Interviewer: Which surface of the target does this binder cover?

Designer: The target is ORF2 protein from Lactobacillaceae, and the starting design, a 66-residue minibinder, lies across an N-terminal strand and several helices and loops nearer the C-terminus. Every structure and outcome here is a computed prediction, untested by experiment.

Interviewer: The target sequence is: MKETFTFHISNFSNPAETLRKSREYFGNIDHSKTEQNIVLISKTKKEVATKLLGSFIKTHDEKQKREARKYKTVDNFLEKQFLINRRKAKNWKGKGDRDCAQLIVQIGQAGDNLDRNKLATVLQDFGNKMVNVLGKRVVAASVHMDEQTPHLQIDYLPIFKDKRASFRIGNSGMFRQITKNGNGREAFKMFRTATTNEMKKSLKKNYPEIEIEKSKNLRLEELEKQVKELKRQGYDIRRPEQTIERELERTR

The starting binder is: MKLYKNGKELTEDQVAEFQAALDTIAYYQKNGVKSEEDEDRYEDALITLSNYVGDDPVDIVMKQLA

Modelled complex:
């Protein structure tokens, strides 16, 4: 059987929702099946960020002359790092947490007639491999069995050290460090290729009838329509994060 | 705007993520990448766009924006 392999990285997430601990209602969740979810990691953003960033924030703040340039807390550091990304998203009205990234992995689509127990085993095996690769960055990891299609959802802090030995948040920087490739786009391509090969191994072990194929993309004409609209607007789009960070620093 | 991938309509969050990535790419294509932070933001946007269009079509977008 040929099935689609979905591998989606986003710049925001909600770990409490990933663990089904949020009070927010989501109509796509069958709550009668939530006990079937397989939780691999259940931590908090605060405990993960404190362990990874606590010393850095203290040292950084000791060097700052202006109070407005101090992070003061891990929560403030995380909010600042992700706030710019959310505020720069044109038409962003989502509910995701601004200070966490998310990886979603799925085999097949809604309405496929796949063995859910075998899928759960595959996603658990693959999920454990991904938790090992992401390491101490992982906040929450769960195999969701309470939606229409089983999937793996991993929330993590994409923490990396830049060239100045400062910690920052960003997927490209994290992938450069994991793959040891100096170009973030190429680093991600290497990461996706390696993880695709690990999924093939997990399938061969636990669900050998499945042969995966890459998920189909947006149609090229839809992409071209968006590009044409940007050209019509004259690319009059605010500089993303840097201008907002400078403005926030000046106003504090 | 309604966008479709693999015959399925994107959520509002996915549409916003895609649009933000494209906006960021367009900004840096027009104005240049001038700092390490700008490079990271540009690369993050390229990674995000690849969720929706794959690796090869990203080069097509960059040519069309130039």
């Amino acid at each position: 059987m040929k099935e689609t392999f979905t591998f989606h990285i986003s710049n925001f997430s909600n770990p409490a929702e990933t663990l089904r601990k949020s009070r927010e209602y989501f109509g796509n969740i069958d709550h009668s099946k939530t006990e079937q979810n397989i939780v691999l990691i259940s931590k908090t953003k605060k405990e993960v960020a404190t362990k990874l960033l606590g010393s850095f924030i203290k040292t950084h703040d000791e060097k700052q002359k202006r109070e407005a340039r101090k992070y003061k807390t891990v929560d403030n550091f995380l909010e600042k790092q992700f706030l710019i990304n959310r505020r720069k998203a044109k038409n962003w009205k989502g509910k995701g947490d601004r200070d966490c990234a998310q990886l979603i992995v799925q085999i097949g689509q809604a309405g496929d007639n796949l063995d859910r127990n075998k899928l759960a085993t595959v996603l658990q095996d693959f999920g454990n491999k991904m938790v090992n690769v992401l390491g101490k960055r992982v906040v929450a990891a769960s195999v969701h069995m309470d939606e229409q299609t089983p999937h793996l959802q991993i929330d993590y802090l994409p923490i990396f050290k830049d060239k100045r030995a400062s910690f920052r948040i960003g997927n490209s920087g994290m992938f450069r460090q994991i793959t040891k490739n100096g170009n973030g786009r190429e680093a991600f391509k290497m990461f996706r290729t390696a993880t695709t090969n690990e999924m093939k191994k997990s399938l061969k072990k636990n669900y050998p009838e499945i042969e995966i194929e890459k998920s189909k993309n947006l149609r090229l004409e839809e992409l071209e329509k968006q590009v044409k609209e940007l050209k019509r607007q004259g690319y009059d789009i605010r500089r993303p994060e840097q201008t907002i960070e400078r403005e926030l620093e000046r106003t504090r | 705007m309604k966008l479709y991938k693999n015959g399925k309509e994107l959520t509002e969050d996915q549409v916003a993520e895609f649009q933000a990535a494209l906006d960021t790419i367009a900004y840096y294509q027009k104005n240049g990448v001038k700092s390490e932070e700008d490079e990271d933001r540009y690369e993050d946007a390229l990674i995000t766009l690849s969720n929706y269009v794959g690796d090869d079509p990203v080069d097509i977008v960059m040519k069309q924006l130039a």

What is glutamine in place of the binder's Asp13 predicted to do to binding?

Designer: It weakens predicted binding greatly. Asp13, in the first helix, rests against the target's Gly94, and the variant cannot be placed reliably. Lys95 is next along that target chain, so losing a negative charge may matter, though the contacts don't establish it. The starting design remains the incumbent, our best so far.

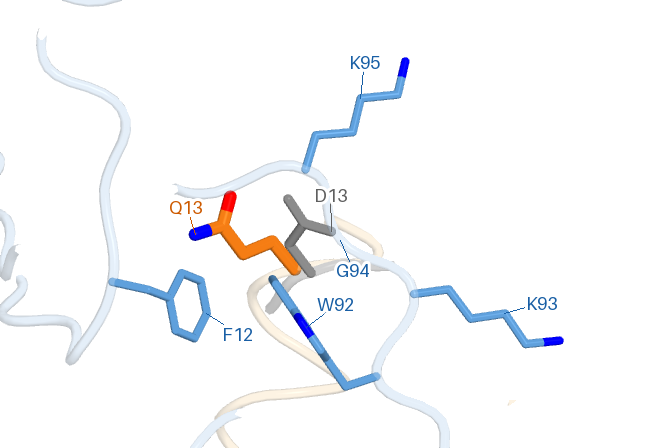
Glutamine in place of Asp13 near the target's Trp92, Gly94 and Lys95, with the old side chain gray, the new one orange and target residues blue. Dashes in these pictures mark polar contacts in a single prediction; the discussion ignores those that don't recur across predictions.

Interviewer: Is the variant with lysine in place of Glu39 worse at binding than the incumbent?

Designer: No, it is predicted to be better, and becomes the incumbent. Glu39, in the second helix, has no stable partner, whereas lysine hydrogen-bonds to the backbone of the target's Gly182. It also approaches the target's Arg176, a like charge. The new bond, with added contacts from the binder's Gln29, Tyr42 and Val61, may outweigh that repulsion.

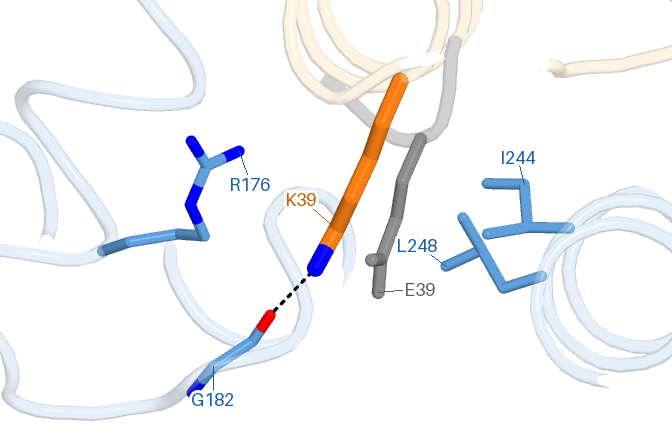
Lysine in place of Glu39, with the target's Arg176 and Gly182.

Interviewer: Does methionine in place of Leu65 hurt or help?

Designer: Neither, by the prediction, so the incumbent stays. Leu65, in the third helix, leans on the target's Val227, and its backbone bonds to Lys231. Methionine only grazes Val227, and the binder's Gln29 loses contacts too. Apparently a close fit at this end is dispensable.

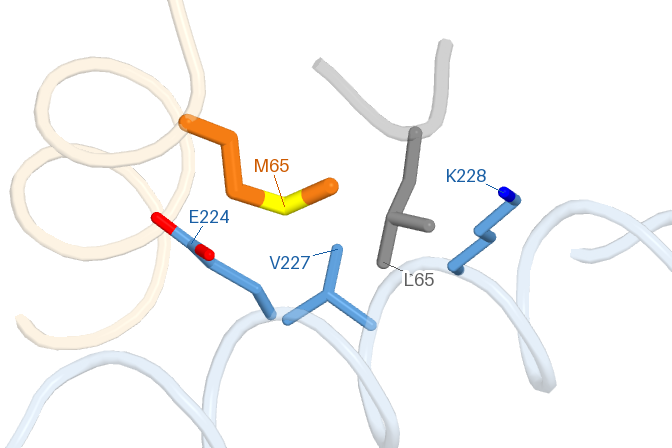
Methionine in place of Leu65, with the target's Glu224, Val227 and Lys228.

Interviewer: Would ordering asparagine in place of Ala20, with glutamine in place of Glu36, give me a better binder?

Designer: No, an equivalent one is expected, and neither edit is kept. Asn20, in the first helix, retains alanine's contact with the target's Trp92 and adds a hydrogen bond to the Lys93 backbone. Position 36 merely brushes the target's Arg168 either way. Salt bridges appear elsewhere, but extra polar contacts need not pay, since those groups must give up water to make them.

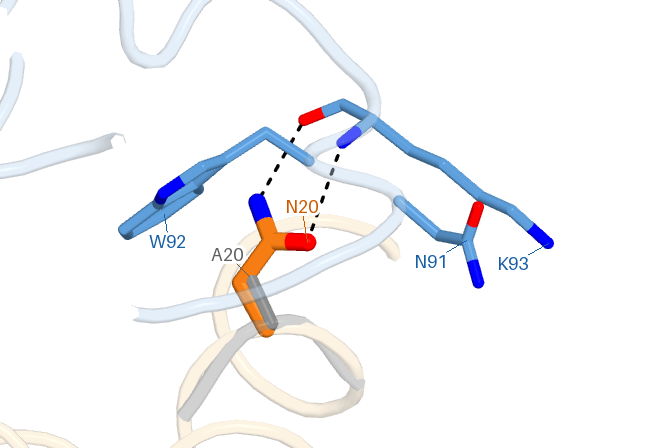
Asparagine in place of Ala20, with the target's Asn91, Trp92 and Lys93.

Interviewer: How would isoleucine in place of Asp38, plus alanine in place of Ile47, affect complex formation?

Designer: It is predicted to be strongly disfavoured, with no dependable placement, so both are dropped. In the second helix, Asp38 only skims the target's Lys88, while Ile47 nestles against its Ser172, Phe175 and Phe188. Alanine would probably leave a gap beside those rings, which makes it the likelier cause, but the edits are not separated.

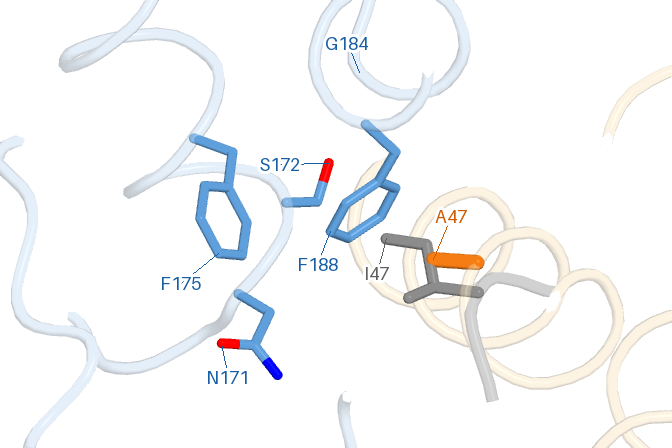
Alanine in place of Ile47, with the target's Ser172, Phe175 and Phe188.

Interviewer: Does proline in place of Glu37 reduce affinity?

Designer: No, predicted affinity is about the same, and the incumbent stands. Glu37 forms a salt bridge with the target's Arg164, which proline trades for a faint contact with Arg168. The bridge seems expendable, and this position is near the start of the second helix, where proline is usually easiest to accommodate.

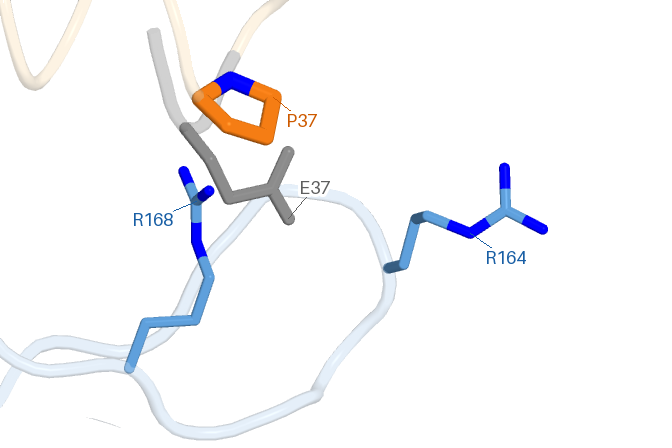
Proline in place of Glu37, with the target's Arg164 and Arg168.

Interviewer: What does valine in place of Asp40 do?

Designer: It sharply weakens predicted binding and is discarded. Asp40, in the second helix, forms salt bridges with the target's Arg168 and Arg176, and its backbone bonds to Ser172. Valine gives these up for contact with Phe160. The binder's Glu36 picks up Arg176, but that seems a poor replacement for an acid serving both arginines.

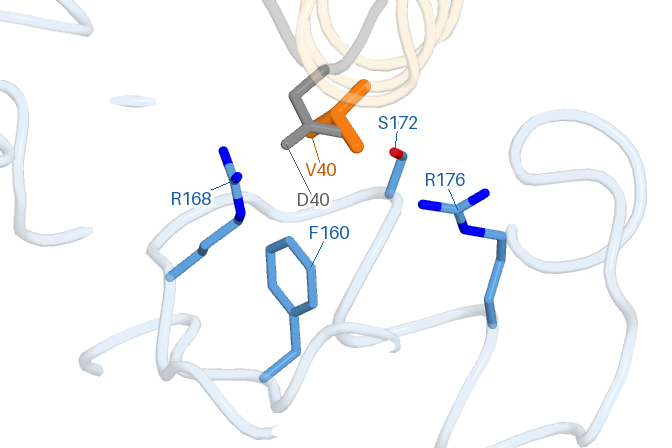
Valine in place of Asp40, with the target's Phe160, Arg168, Ser172 and Arg176.

Interviewer: Is the variant with glutamate in place of Asp13 a worse binder?

Designer: No, it is computed to be equivalent, so we keep aspartate. In the incumbent, Asp13 just reaches the target's Lys95, while the longer glutamate lies against Phe12. Glutamate and glutamine are similar in size, so the contrast with the opening round suggests that charge matters more than length, although the parent designs differ.

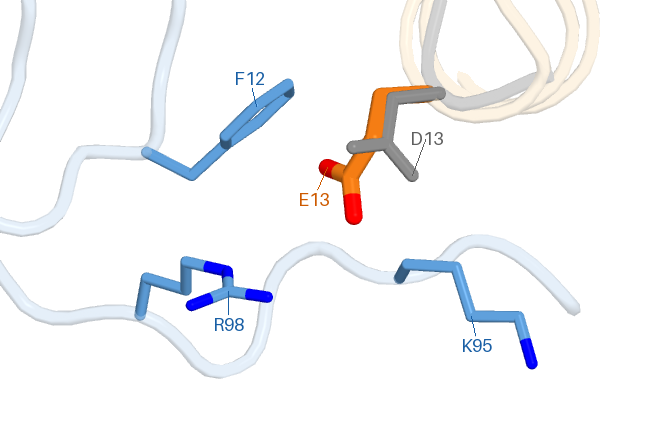
Glutamate in place of Asp13, with the target's Phe12, Lys95 and Arg98.

Interviewer: Say whether phenylalanine in place of Tyr4, with lysine in place of Glu17, hurts or helps.

Designer: The pair is predicted to hurt badly and is set aside. Tyr4, in the opening loop, lightly touches the target around Leu218. Glu17, in the first helix, hydrogen-bonds to the target's His8 and lies against Ser10 and Phe12. The variant finds no trustworthy position. Reversing that charge could spoil the polar fit, though the lost tyrosine hydroxyl may contribute.

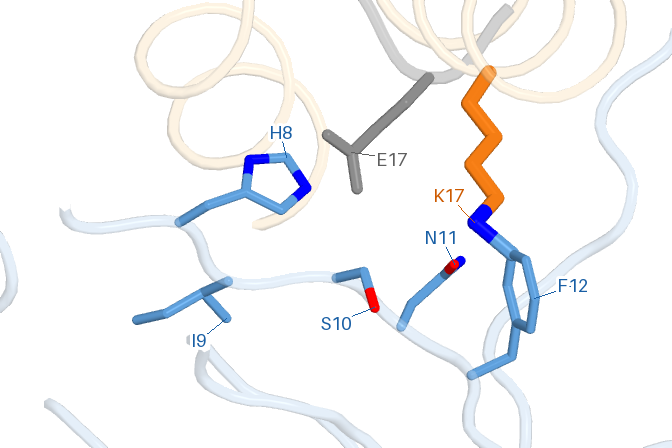
Lysine in place of Glu17, with the target's His8, Ser10 and Phe12.

Interviewer: Would glutamate in place of Asp23, with leucine in place of Gln29, give me a better binder?

Designer: Yes, a better one is predicted, and both enter the incumbent. Asp23, in the first helix, hydrogen-bonds to the target's Asn91, whereas glutamate lies against Leu230 and Ile237. Gln29 touches the target's Ile237, Arg238 and Thr243, but leucine has no lasting partner. The binder shifts, bringing its Tyr27 onto Ile237. That new seating may explain the gain, which neither edit can claim alone.

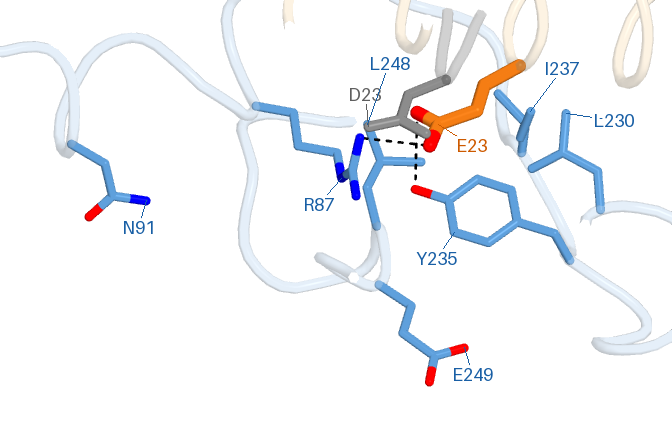
Glutamate in place of Asp23, with the target's Asn91, Leu230 and Ile237.

Interviewer: Predict the effect on complex formation of methionine in place of Phe18 and tyrosine in place of Leu22.

Designer: The complex is predicted to be much less favoured, so neither stays. From the first helix, Phe18 covers the target's Leu218, Leu223 and Gln226, and Leu22 meets Leu223 and Leu230. The replacements hold only Leu223, and the binder moves. This leucine-rich patch seems to need a matching shape as well as hydrophobic side chains.

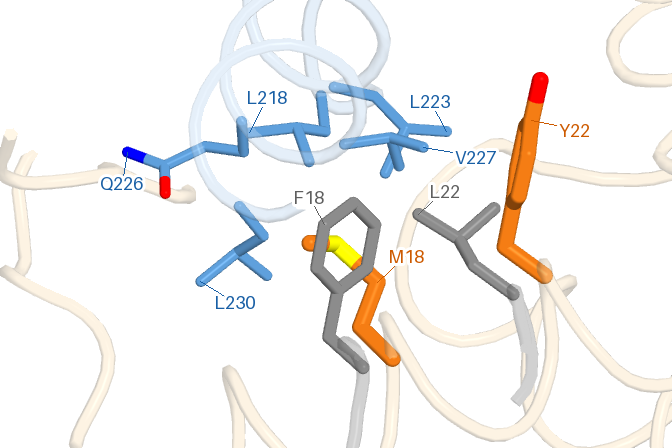
Methionine in place of Phe18 and tyrosine in place of Leu22, with the target's Leu218, Leu223 and Leu230.

Interviewer: Does leucine in place of Glu43 lower affinity?

Designer: Yes, predicted affinity falls steeply, and the incumbent holds. Glu43, in the second helix, makes a salt bridge with the target's Arg176 and a hydrogen bond to the Gly184 backbone. Leucine can make neither, and settles against Arg185 as the binder shifts. This spot probably needs a carboxylate to satisfy those polar partners.

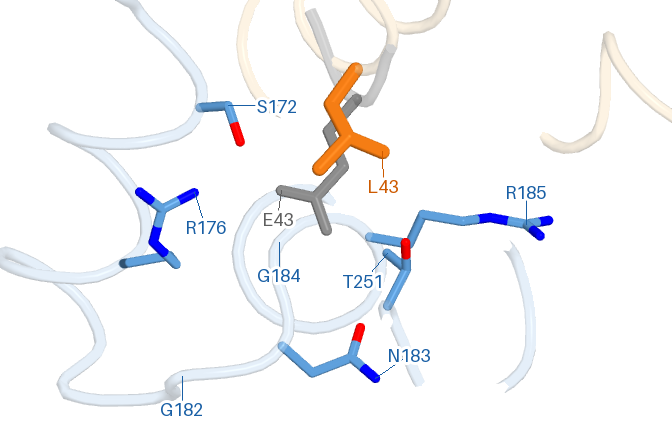
Leucine in place of Glu43, with the target's Arg176, Gly184 and Arg185.

Interviewer: What happens with glycine in place of Ala26 and glutamate in place of Asp40?

Designer: Modelled binding becomes far weaker, and both are left behind. Position 26 has no consistent target contact before or after. Glu40 keeps the bridges to the target's Arg168 and Arg176 but loses the backbone bond to Ser172. The longer acid may fit poorly, or glycine may loosen the first helix; this round cannot tell which.

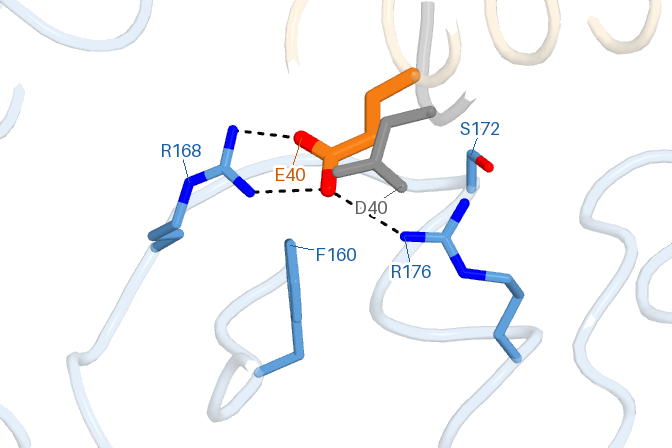
Glutamate in place of Asp40, with the target's Arg168, Ser172 and Arg176.

Interviewer: Is the variant with glutamine in place of Leu3 worse than the incumbent?

Designer: Yes, it is predicted to bind less well, so leucine stays. Leu3, in the opening loop, brushes the target's Leu218, Glu222 and Gln226. Glutamine ends up at a different patch, touching Glu147 and hydrogen-bonding to His151 as the binder repositions. Even a lightly engaged hydrophobic residue may help hold the arrangement together.

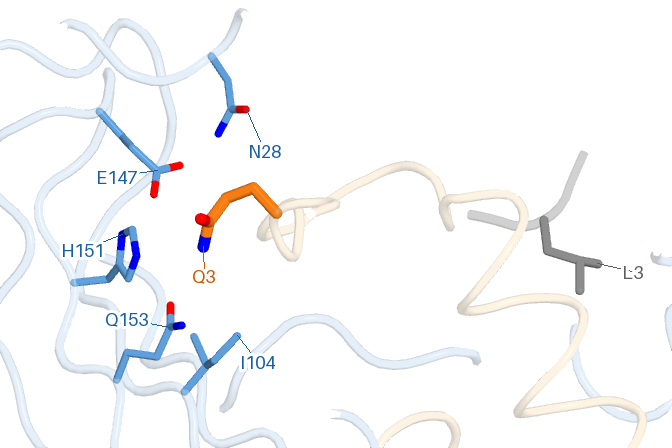
Glutamine in place of Leu3, with the target's Glu147 and His151.

Interviewer: Does isoleucine in place of Asp40 help or hurt?

Designer: It hurts predicted binding and is not kept. Like valine, it touches the target's Phe160 and forfeits the bridges to Arg168 and Arg176. It preserves the backbone bond to Ser172, which might soften the loss, though valine's larger drop comes on a different parent. Both results suggest that hydrophobic contact cannot replace the charge.

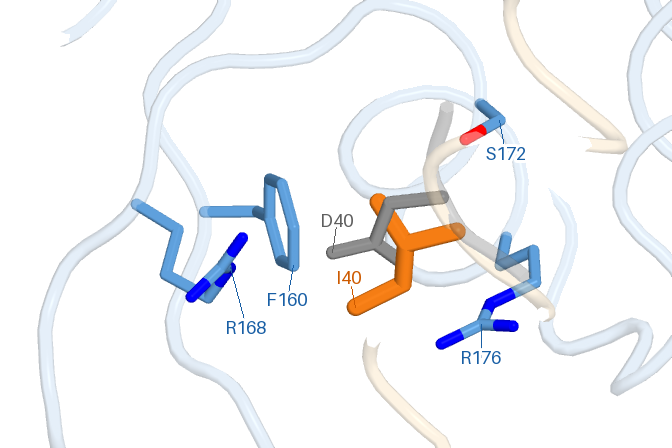
Isoleucine in place of Asp40, with the target's Phe160, Arg168, Ser172 and Arg176.

Interviewer: Would ordering asparagine in place of Gly54 get me a better binder?

Designer: No, a worse one is expected, so glycine remains. Gly54 links the second and third helices, and its backbone bonds to the target's Asn217. Asparagine keeps that bond and adds a side-chain one, yet the binder shifts and its Tyr27 leaves the target's Ile237. The turn may need glycine's compactness or backbone freedom.

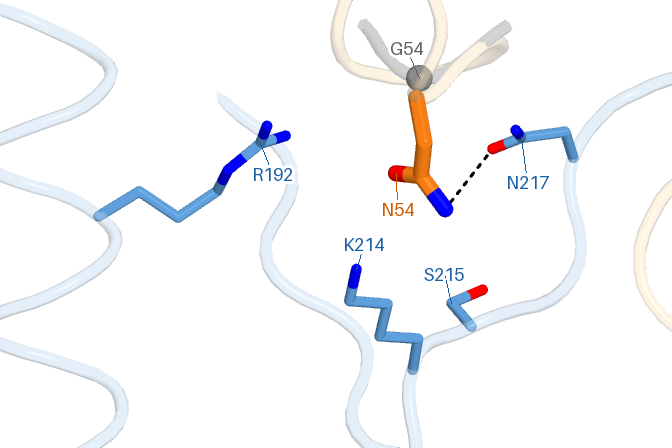
Asparagine in place of Gly54, with the target's Lys214, Ser215 and Asn217.

Interviewer: How does lysine in place of Pro57 affect complex formation?

Designer: It is predicted to favour it, and joins the incumbent. Pro57, in the third helix, grazes the target's Leu220 and Leu223, while lysine has no steady partner, so its own contacts don't explain the gain. Removing proline may let the helix settle differently. Elsewhere, the binder's Leu3 engages the target's Gln226, Asn6 bonds to Thr6, and Ser50 meets Phe188.

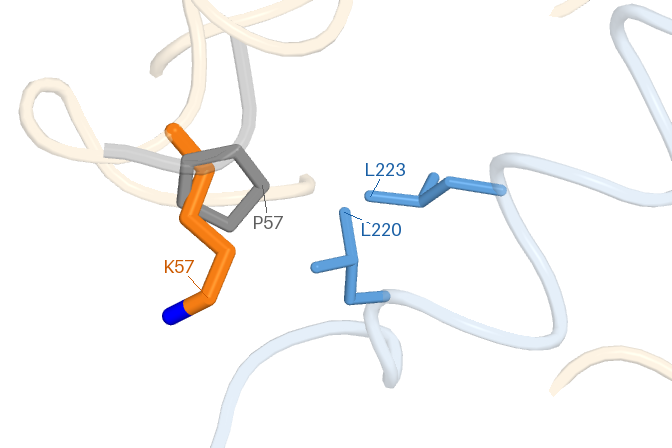
Lysine in place of Pro57, with the target's Leu220 and Leu223.

Interviewer: Which design is best overall?

Designer: That one, carrying Glu23, Leu29, Lys39 and Lys57. Its interface is confidently modelled, and it is predicted to bind far better than the start.

Its sequence is: MKLYKNGKELTEDQVAEFQAALETIAYYLKNGVKSEEDKDRYEDALITLSNYVGDDKVDIVMKQLA

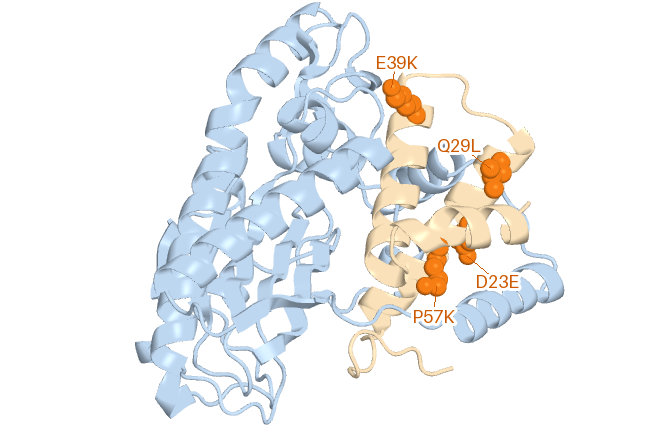
The final complex, with the target pale blue, the binder pale orange and the side chains that differ from the start as orange spheres.

Interviewer: So what does this target want from a binder?

Designer: The predictions favor acids at binder positions 40 and 43, ideally aspartate and glutamate respectively, facing the target's Arg168 and Arg176. They also favor an acid at 13 and glycine at 54. With less certainty, because the edits are paired, they favor Glu17 by the target's N-terminal strand, a bulky hydrophobic residue at 47 against its Phe175 and Phe188, and Phe18 and Leu22 on its leucine patch. The binder's Asp44, Thr48, Asn51 and Tyr52 supply hydrogen bonds throughout, though no round probes them.

Improved designs have lysines at 39 and 57, and Glu23 together with Leu29, while positions 20, 36, 37 and 65 look tolerant of the edits tried. The predictions argue against hydrophobic replacements for the arginine-facing acids, glutamine at 3 or 13, and judging an edit by an added hydrogen bond without checking how the whole binder sits.